# Designing a minibinder for a PepSY domain protein

The target is a PepSY domain-containing protein from Nitrococcus mobilis, possibly just one domain of it. Its site spans helices, strands and loops, mixing hydrophobic side chains with charged ones.

Target sequence: MFAVMRNRFTGLALLLLGSLTHAEELDQDDARRLLEAGAIRPLSVILQTAQATRPGRVLEVELERESGQVIYEVEVIDRRGRIWELHIDAATGRLLRTEREK

Starting binder, 83 residues: QERKINSILFYQTLLEIARGSPEALRVVESLFRSNRDPDADEVVEAFRKNGLDVTIESLRRAAVEFARKNGLDASIFKDLFEQ

Predicted starting complex, target first:
């Protein structure tokens, strides 16, 4: 009954020289590996920081590596419809910064 | 920006669901190591193969409850449970 569609993306080779300061988005395999190694805090800890900082609904969660630091980026929409991006240190769960998106 | 939130959220939600059961935790970790992006049917099958009685509906309820408890938009899990 169900057609299982495997998303097959051939990896695009990105040739970026001198880009060590750019943020790199991490995927679910990276997140699993980092959690198993104890290098990042569980998502529930990250969400506690996000809710304490900006009450609302979480719309998006991304994991990035920037200059060797792993960061959770959390998008929250508040009761007024304002969207905020929170940057949270994944290793500690501490809030790094908050930005208004729109 | 690439949206990978459902896979990350699904994995960690399953870890929370399994937190009281070393056997369930082992199943979740083994499944995600061998299958990059399992769907709900694959999770239920992995649990069943290891003697854990989990249904699609019980898994869906646990994921929705995790979303509710953490202020997540419930639609984050929609693609994992839609038929």
């Amino acid at each position: 009954m169900f057609a299982v569609m495997r998303n097959r993306f051939t990896g695009l080779a990105l040739l970026l020289l001198g880009s060590l300061t750019h943020a790199e988005e991490l995927d679910q395999d990276d997140a699993r590996r980092l959690l198993e190694a104890g290098a990042i805090r569980p998502l529930s800890v990250i969400l506690q920081t996000a809710q304490a900082t900006r009450p609302g609904r979480v719309l998006e969660v991304e994991l990035e590596r920037e200059s060797g630091q792993v960061i959770y980026e959390v998008e929250v929409i508040d009761r007024r419809g304002r969207i905020w991006e929170l940057h949270i240190d994944a290793a500690t769960g501490r809030l790094l910064r908050t930005e208004r998106e729109k | 920006q690439e949206r990978k939130i459902n896979s990350i959220l699904f994995y960690q939600t399953l870890l929370e669901i399994a937190r009281g059961s070393p056997e369930a935790l082992r199943v979740v970790e083994s499944l995600f190591r061998s299958n990059r992006d399992p769907d709900a049917d694959e999770v239920v099958e992995a649990f069943r193969k290891n003697g854990l009685d989990v249904t699609i509906e019980s898994l869906r309820r646990a994921a929705v409850e995790f979303a509710r408890k953490n202020g997540l938009d419930a639609s984050i899990f929609k693609d994992l449970f839609e038929q």

At the start, the binder's first helix lies against target Q28, R32, L35 and L43, while L72 and D73 in a binder loop reach target L47, R57 and V58. Below, target residues are always marked as such, and all others belong to the binder. Each trial makes one or more swaps in the running best and is compared with it. All structures and binding effects here are computed predictions, not measurements.

## 1. What happens with L9R, E29I and D73N?

Predicted affinity is lower. In the starting design, L9 rests against target L43, E29 grazes target E36, and D73 forms a salt bridge with target R57. The variant cannot be placed reliably, but putting a charge at a hydrophobic contact and removing a salt bridge are both plausible costs.

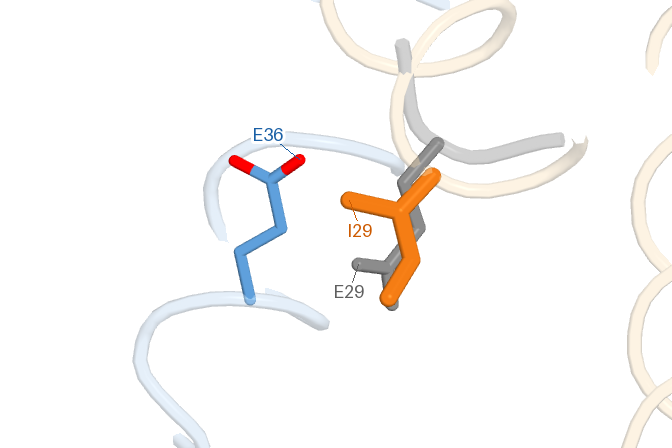
E29I near target E36, overlaid on the earlier pose, with the old side chain gray, the new one orange and the target blue. Only one of the repeated predictions is pictured each time, with dashes for its possible hydrogen bonds; the text goes by what most predictions agree on, which may be fewer bonds.

## 2. How do Q1E and F66Q fare?

The calculation disfavors them. Q1 has no steady partner and F66 only brushes target L47. With no dependable pose for the variant, these sparse contacts do not explain the result.

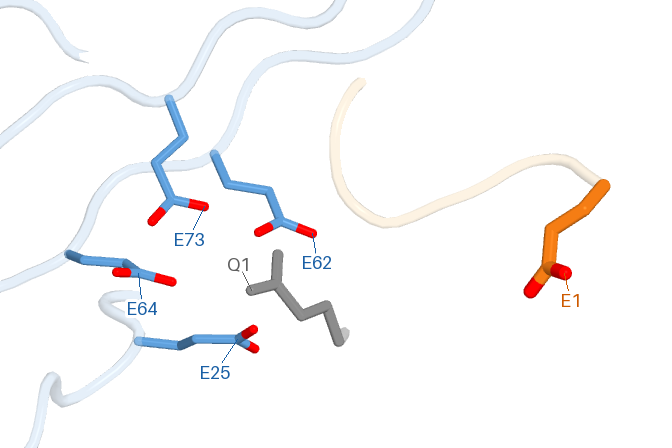
Q1E overlaid on the earlier pose, with target E25, E62, E64 and E73.

## 3. What does E29R do alone?

It is expected to enhance affinity, and the variant becomes the running best. In helix 2, glutamate hardly reaches target E36, whereas arginine lies against it and forms a salt bridge. Replacing a like charge with an opposite one probably helps. The binder also shifts, gaining a hydrogen bond from Y11 to target E36 while R33 loses its salt bridge there.

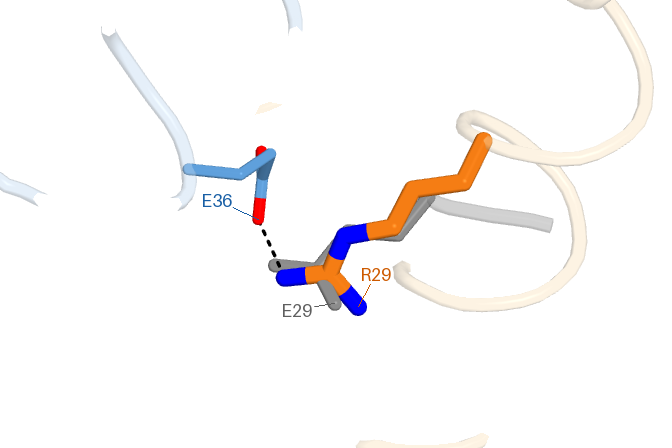
E29R beside target E36.

## 4. What follows from E16K, N70F and D73S?

The modelled interface deteriorates sharply, and no clear pose emerges. In the running best, E16 skims target P42 and S44, N70 sits against target L47, and D73 pairs with target R57 while bonding backbone to backbone with target V58. The lost salt bridge, the added ring or the charge reversal could each be responsible.

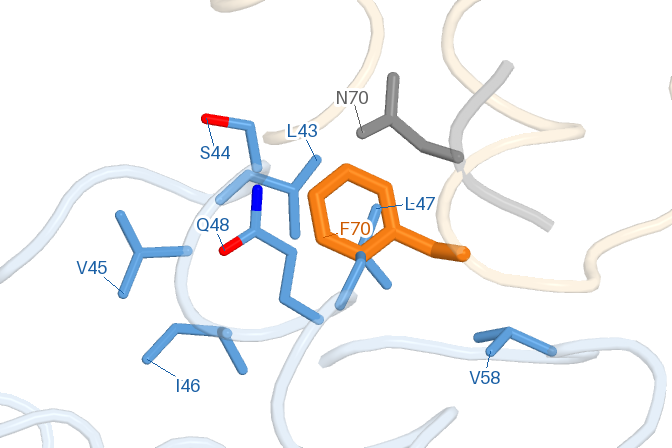
N70F overlaid on the earlier pose, with target residues including S44, L47 and V58.

## 5. Does R33T make a difference?

The swap is predicted to be tolerated, with no clear change, and is not carried forward. R33 has no steady contact at this stage. As the pose shifts, the backbone of T33 bonds to target R32 and the backbone of F32 stops doing so, which may be an even trade.

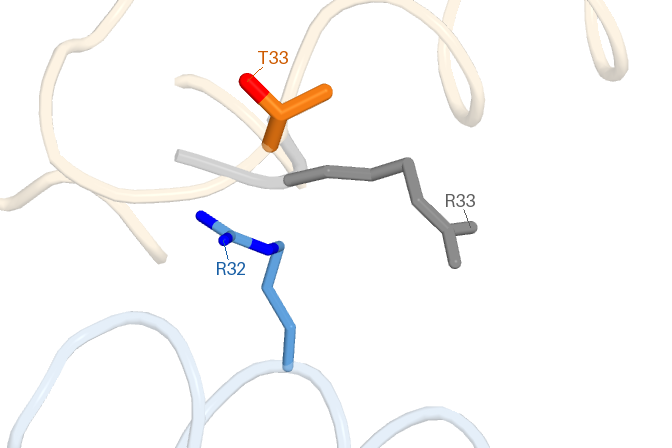
R33T beside target R32.

## 6. How does the binder respond to Y11F and N70D?

Predicted affinity is much lower, and the variant's placement is uncertain. Y11 lies against target R32 and L35 and hydrogen-bonds to target E36. Phenylalanine lacks the hydroxyl for that bond, while aspartate puts a charge where N70 meets the hydrophobic target L47. Either could hurt.

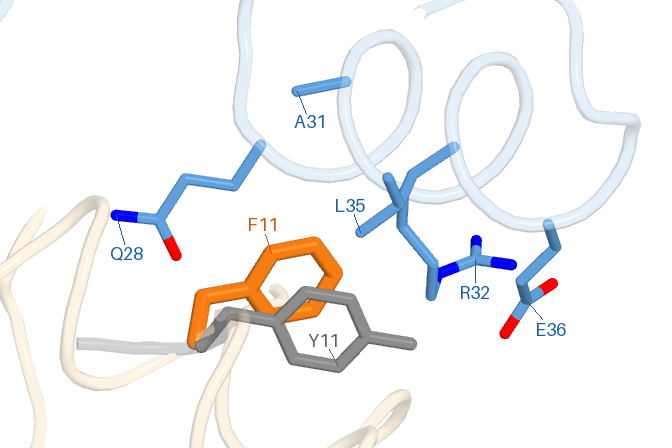
Y11F with target Q28, A31, R32, L35 and E36.

## 7. What about Y11I with I76S?

This pair is expected to reduce affinity. I11 touches target Q28 and R32 but cannot make tyrosine's bond to target E36. In helix 5, I76 leans on target L59, whereas serine merely grazes target V58. The pose moves, and Q12 loses its hydrogen bond to target Y72, so the cost may be spread over several positions.

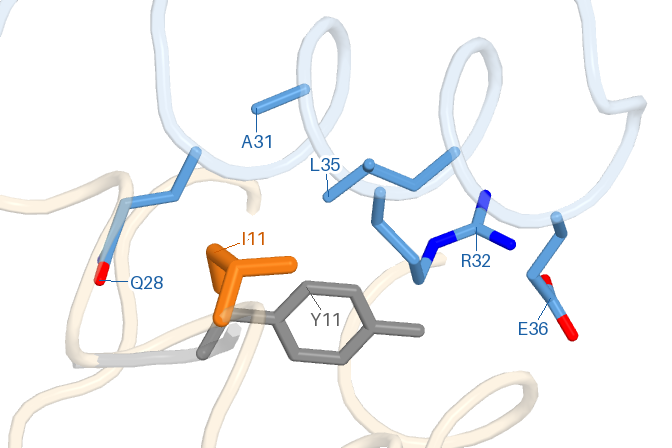
Y11I with target Q28, A31, R32, L35 and E36.

## 8. Where do S7V, E16D and G71F lead?

Together they are predicted to be damaging, and they yield no trustworthy pose. Valine cannot keep the hydrogen bond from S7 to target R32, and aspartate shortens a side chain that only just reaches target P42 and S44. G71 bonds backbone to backbone with target V58, an arrangement that may need glycine's flexibility.

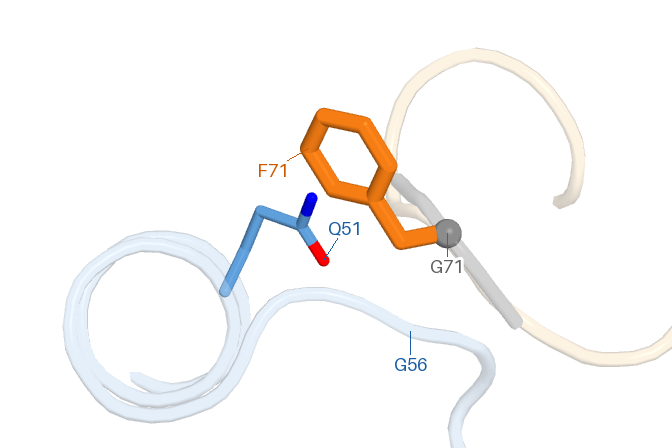
G71F with target Q51 and G56.

## 9. What is the effect of I8L and I76A?

The calculation strongly disfavors them. I8 nestles against target A31, R32 and L63, and I76 against target L59. The new contacts are uncertain, but leucine branches differently and alanine is much smaller, so either may spoil a close fit.

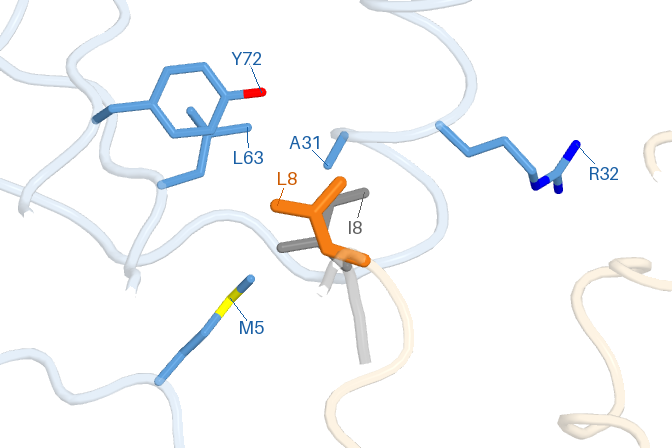
I8L with target residues including A31, R32, L63 and Y72.

## 10. How do D37E and L72Y turn out?

Predicted affinity falls steeply, with no settled pose. D37 forms a salt bridge with target R32, and L72 fits against target L47 and V58. Glutamate keeps the charge but alters the reach, and tyrosine may be too bulky or polar for that hydrophobic patch.

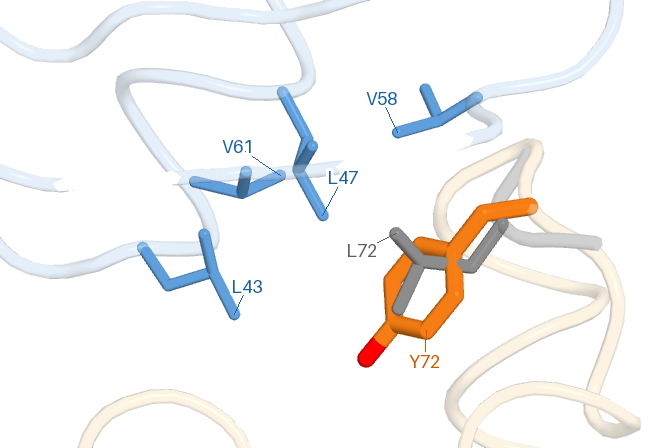
L72Y with target L43, L47, V58 and V61.

## 11. What comes of I5R and R36D?

Predicted affinity is much higher, and both swaps enter the running best. Just before this trial, neither I5 nor R36 has a steady partner. R5 now forms salt bridges with target E60 and E62, while the backbone of D36 bonds to target Q28. In the shifted pose, E16 also gains hydrogen bonds to the backbone of target L43 and S44. Arginine seems well matched to the acidic strand, though the trial does not separate the two swaps.

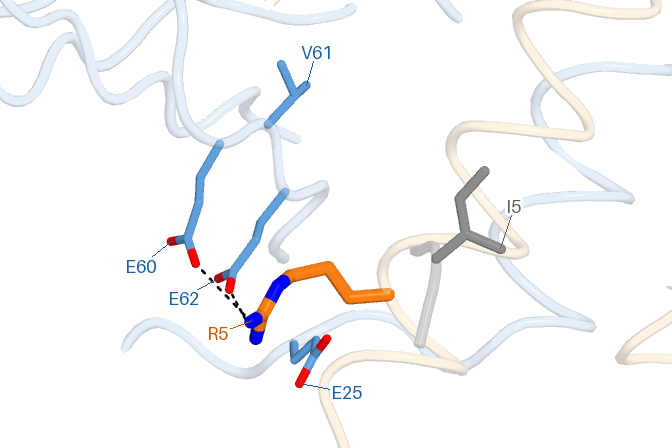
I5R with target E25, E60, V61 and E62, the old binder overlaid on the new pose.

## 12. What does Q12L change?

The modelled interface deteriorates. Leucine keeps glutamine's contacts with target L35 and L43 but cannot hydrogen-bond to target Y72, and the bond from Y11 to target E36 also disappears. Even among leucines, a polar side chain appears useful when it has a partner.

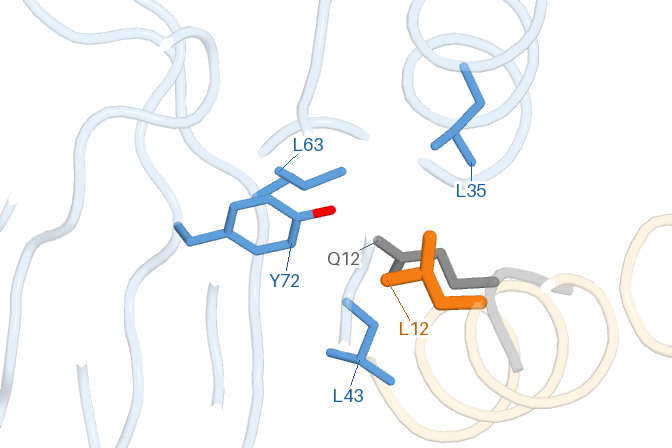
Q12L with target L35, L43, L63 and Y72.

## 13. How do L15W and F32I perform?

They are disfavored by the calculation. L15 and F32 scarcely touch the target, whereas W15 meets target R32 and E36, and I32 meets target Q28, D29 and R32. However, the binder shifts, R5 loses its bridge to target E60, and R29 approaches the like charge of target R32. New packing seems to come at the expense of existing interactions.

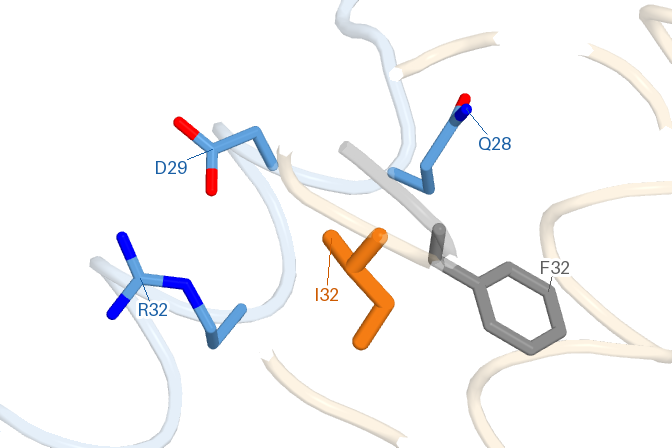
F32I with target Q28, D29 and R32, the old binder overlaid on the new pose.

## 14. What results from R5E and E16D?

The pair is predicted to be very damaging. R5's salt bridges with target E60 and E62 give way to a negative charge near target E62. The shorter D16 loses E16's hydrogen bonds to target L43 and S44. Repulsion and lost reach probably both contribute.

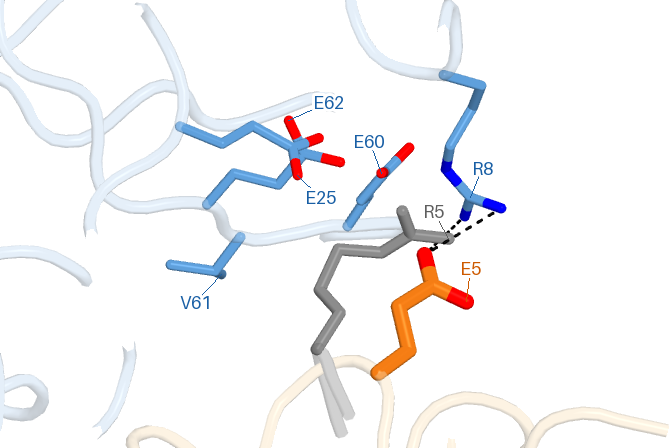
R5E with target residues including E60, V61 and E62.

## 15. What if the swaps are E16P and F66P?

The modelled interface deteriorates severely, and the binder has no reliable placement. E16 hydrogen-bonds to target L43 and S44, and F66 now covers those two and target L47. Both positions are helical, so proline, which lacks a backbone amide hydrogen, may distort the binder as well as remove contacts.

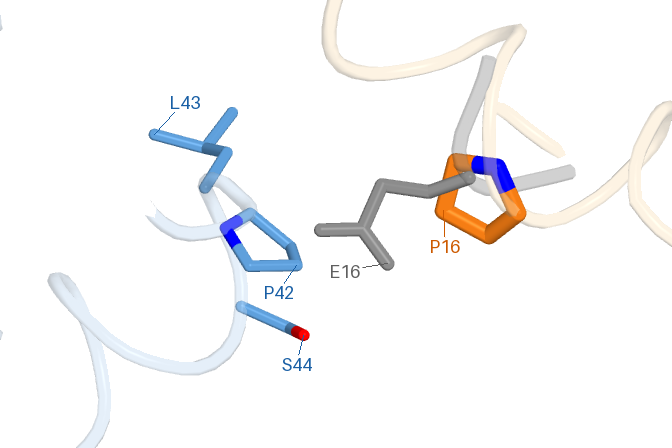
E16P overlaid on the earlier pose, with target P42, L43 and S44.

## 16. How does E16D fare alongside D36N?

Predicted affinity is lower. D16 again loses the bonds to target L43 and S44. N36 hydrogen-bonds to target D29 in place of D36's backbone bond to target Q28, and R5 loses both salt bridges. The repeated loss of contact at position 16 suggests that glutamate's length matters.

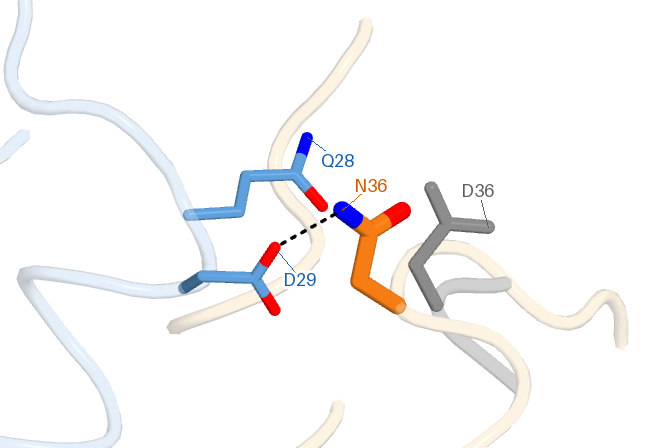
D36N with target Q28 and D29.

## 17. What does Y11N do by itself?

It is expected to reduce affinity greatly. Asparagine bonds to target Q28, giving up tyrosine's contacts with target R32, L35 and E36. Nearby, L9 parts from target L43 and Q12 from target L35. A small amide apparently cannot stand in for a large ring tipped with a hydroxyl.

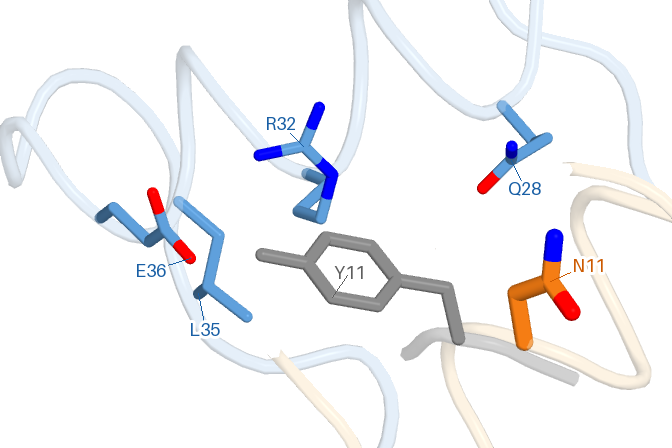
Y11N with target Q28, R32, L35 and E36.

## 18. What happens with Q1S, K4A and N6R?

They are predicted to be advantageous, and all three join the running best. None of the old residues holds a steady contact. The backbone of S1 now bonds to target E25, A4 tucks against target Q28, and R6 has no lasting partner. Alanine may also stabilize helix 1, but no single swap can take the credit.

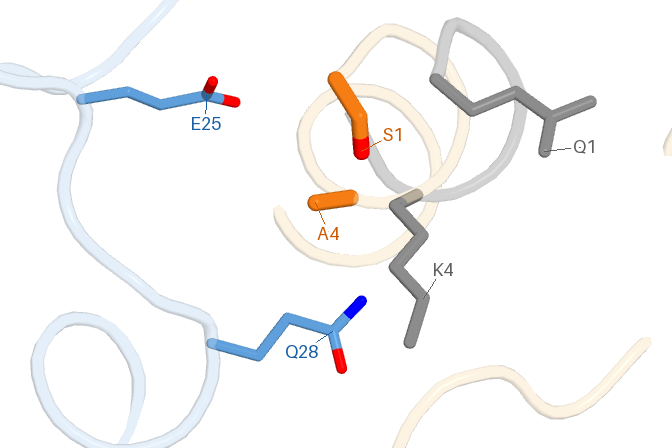
Q1S and K4A with target E25 and Q28.

## 19. How do S7A, L15Q and R33A fare?

Predicted affinity is far lower, and the pose is unresolved. S7 only brushes target Q28 and L15 has no steady contact, but R33 now lies against target R32 and bridges to target E36. Losing that bridge may matter, although threonine is tolerated in trial 5, where the bridge is absent. The contacts leave the cause open.

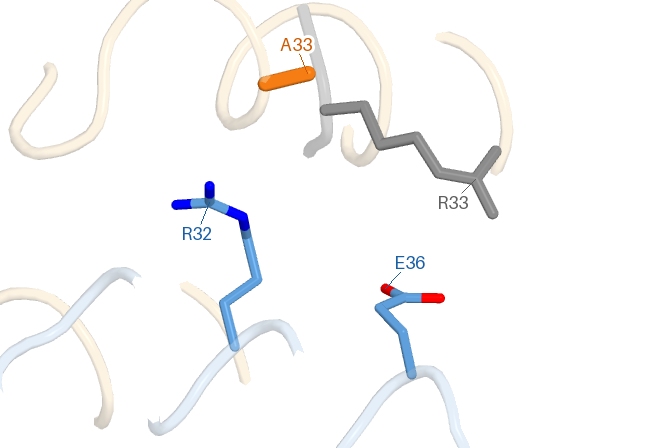
R33A with target R32 and E36.

## The resulting design

The overall best comes from trial 18 and carries Q1S, K4A, I5R, N6R, E29R and R36D. Its predicted affinity is much higher than that of the starting design, and its interface is modelled with confidence.

Final sequence: SERARRSILFYQTLLEIARGSPEALRVVRSLFRSNDDPDADEVVEAFRKNGLDVTIESLRRAAVEFARKNGLDASIFKDLFEQ

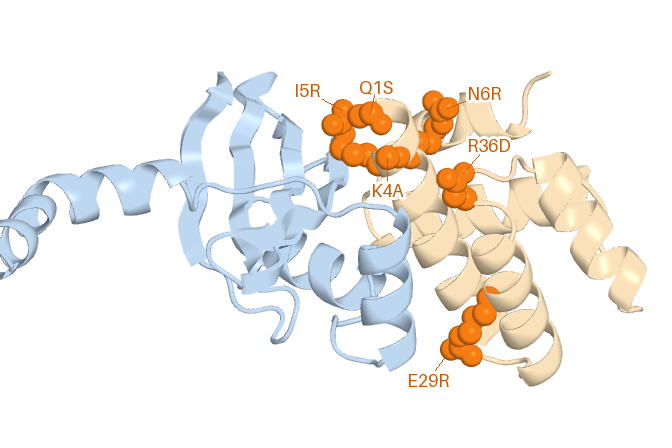
The final complex, with the target pale blue, the binder pale orange and side chains that differ from the start as orange spheres.

## What this target wants from a binder

The predictions favor a first helix that combines packing with hydrogen bonds. Hydrophobic I8 and L9 cover target A31, L43 and V61. Single swaps support tyrosine at 11, reaching target R32, L35 and E36, and glutamine at 12, bonding to target Y72. Glutamate at 16 reaches target L43 and S44 where aspartate falls short.

Around this core, the calculation favors arginine facing acidic residues: at 29 near target E36 and, on evidence from paired swaps, at 5 near target E60 and E62. Small residues at 1 and 4 and aspartate at 36 belong to favored combinations. A second patch uses F66, N70 and L72 against target L47, the backbones of G71 and D73 against target V58, and D73's negative charge against target R57, though none of these is tested alone.

The predictions argue against shrinking Y11 or removing Q12's polar group. Less directly, they disfavor an acid at 5, a shorter side chain at 16, proline in the contacting helices, and bulky rings at positions 70 to 72.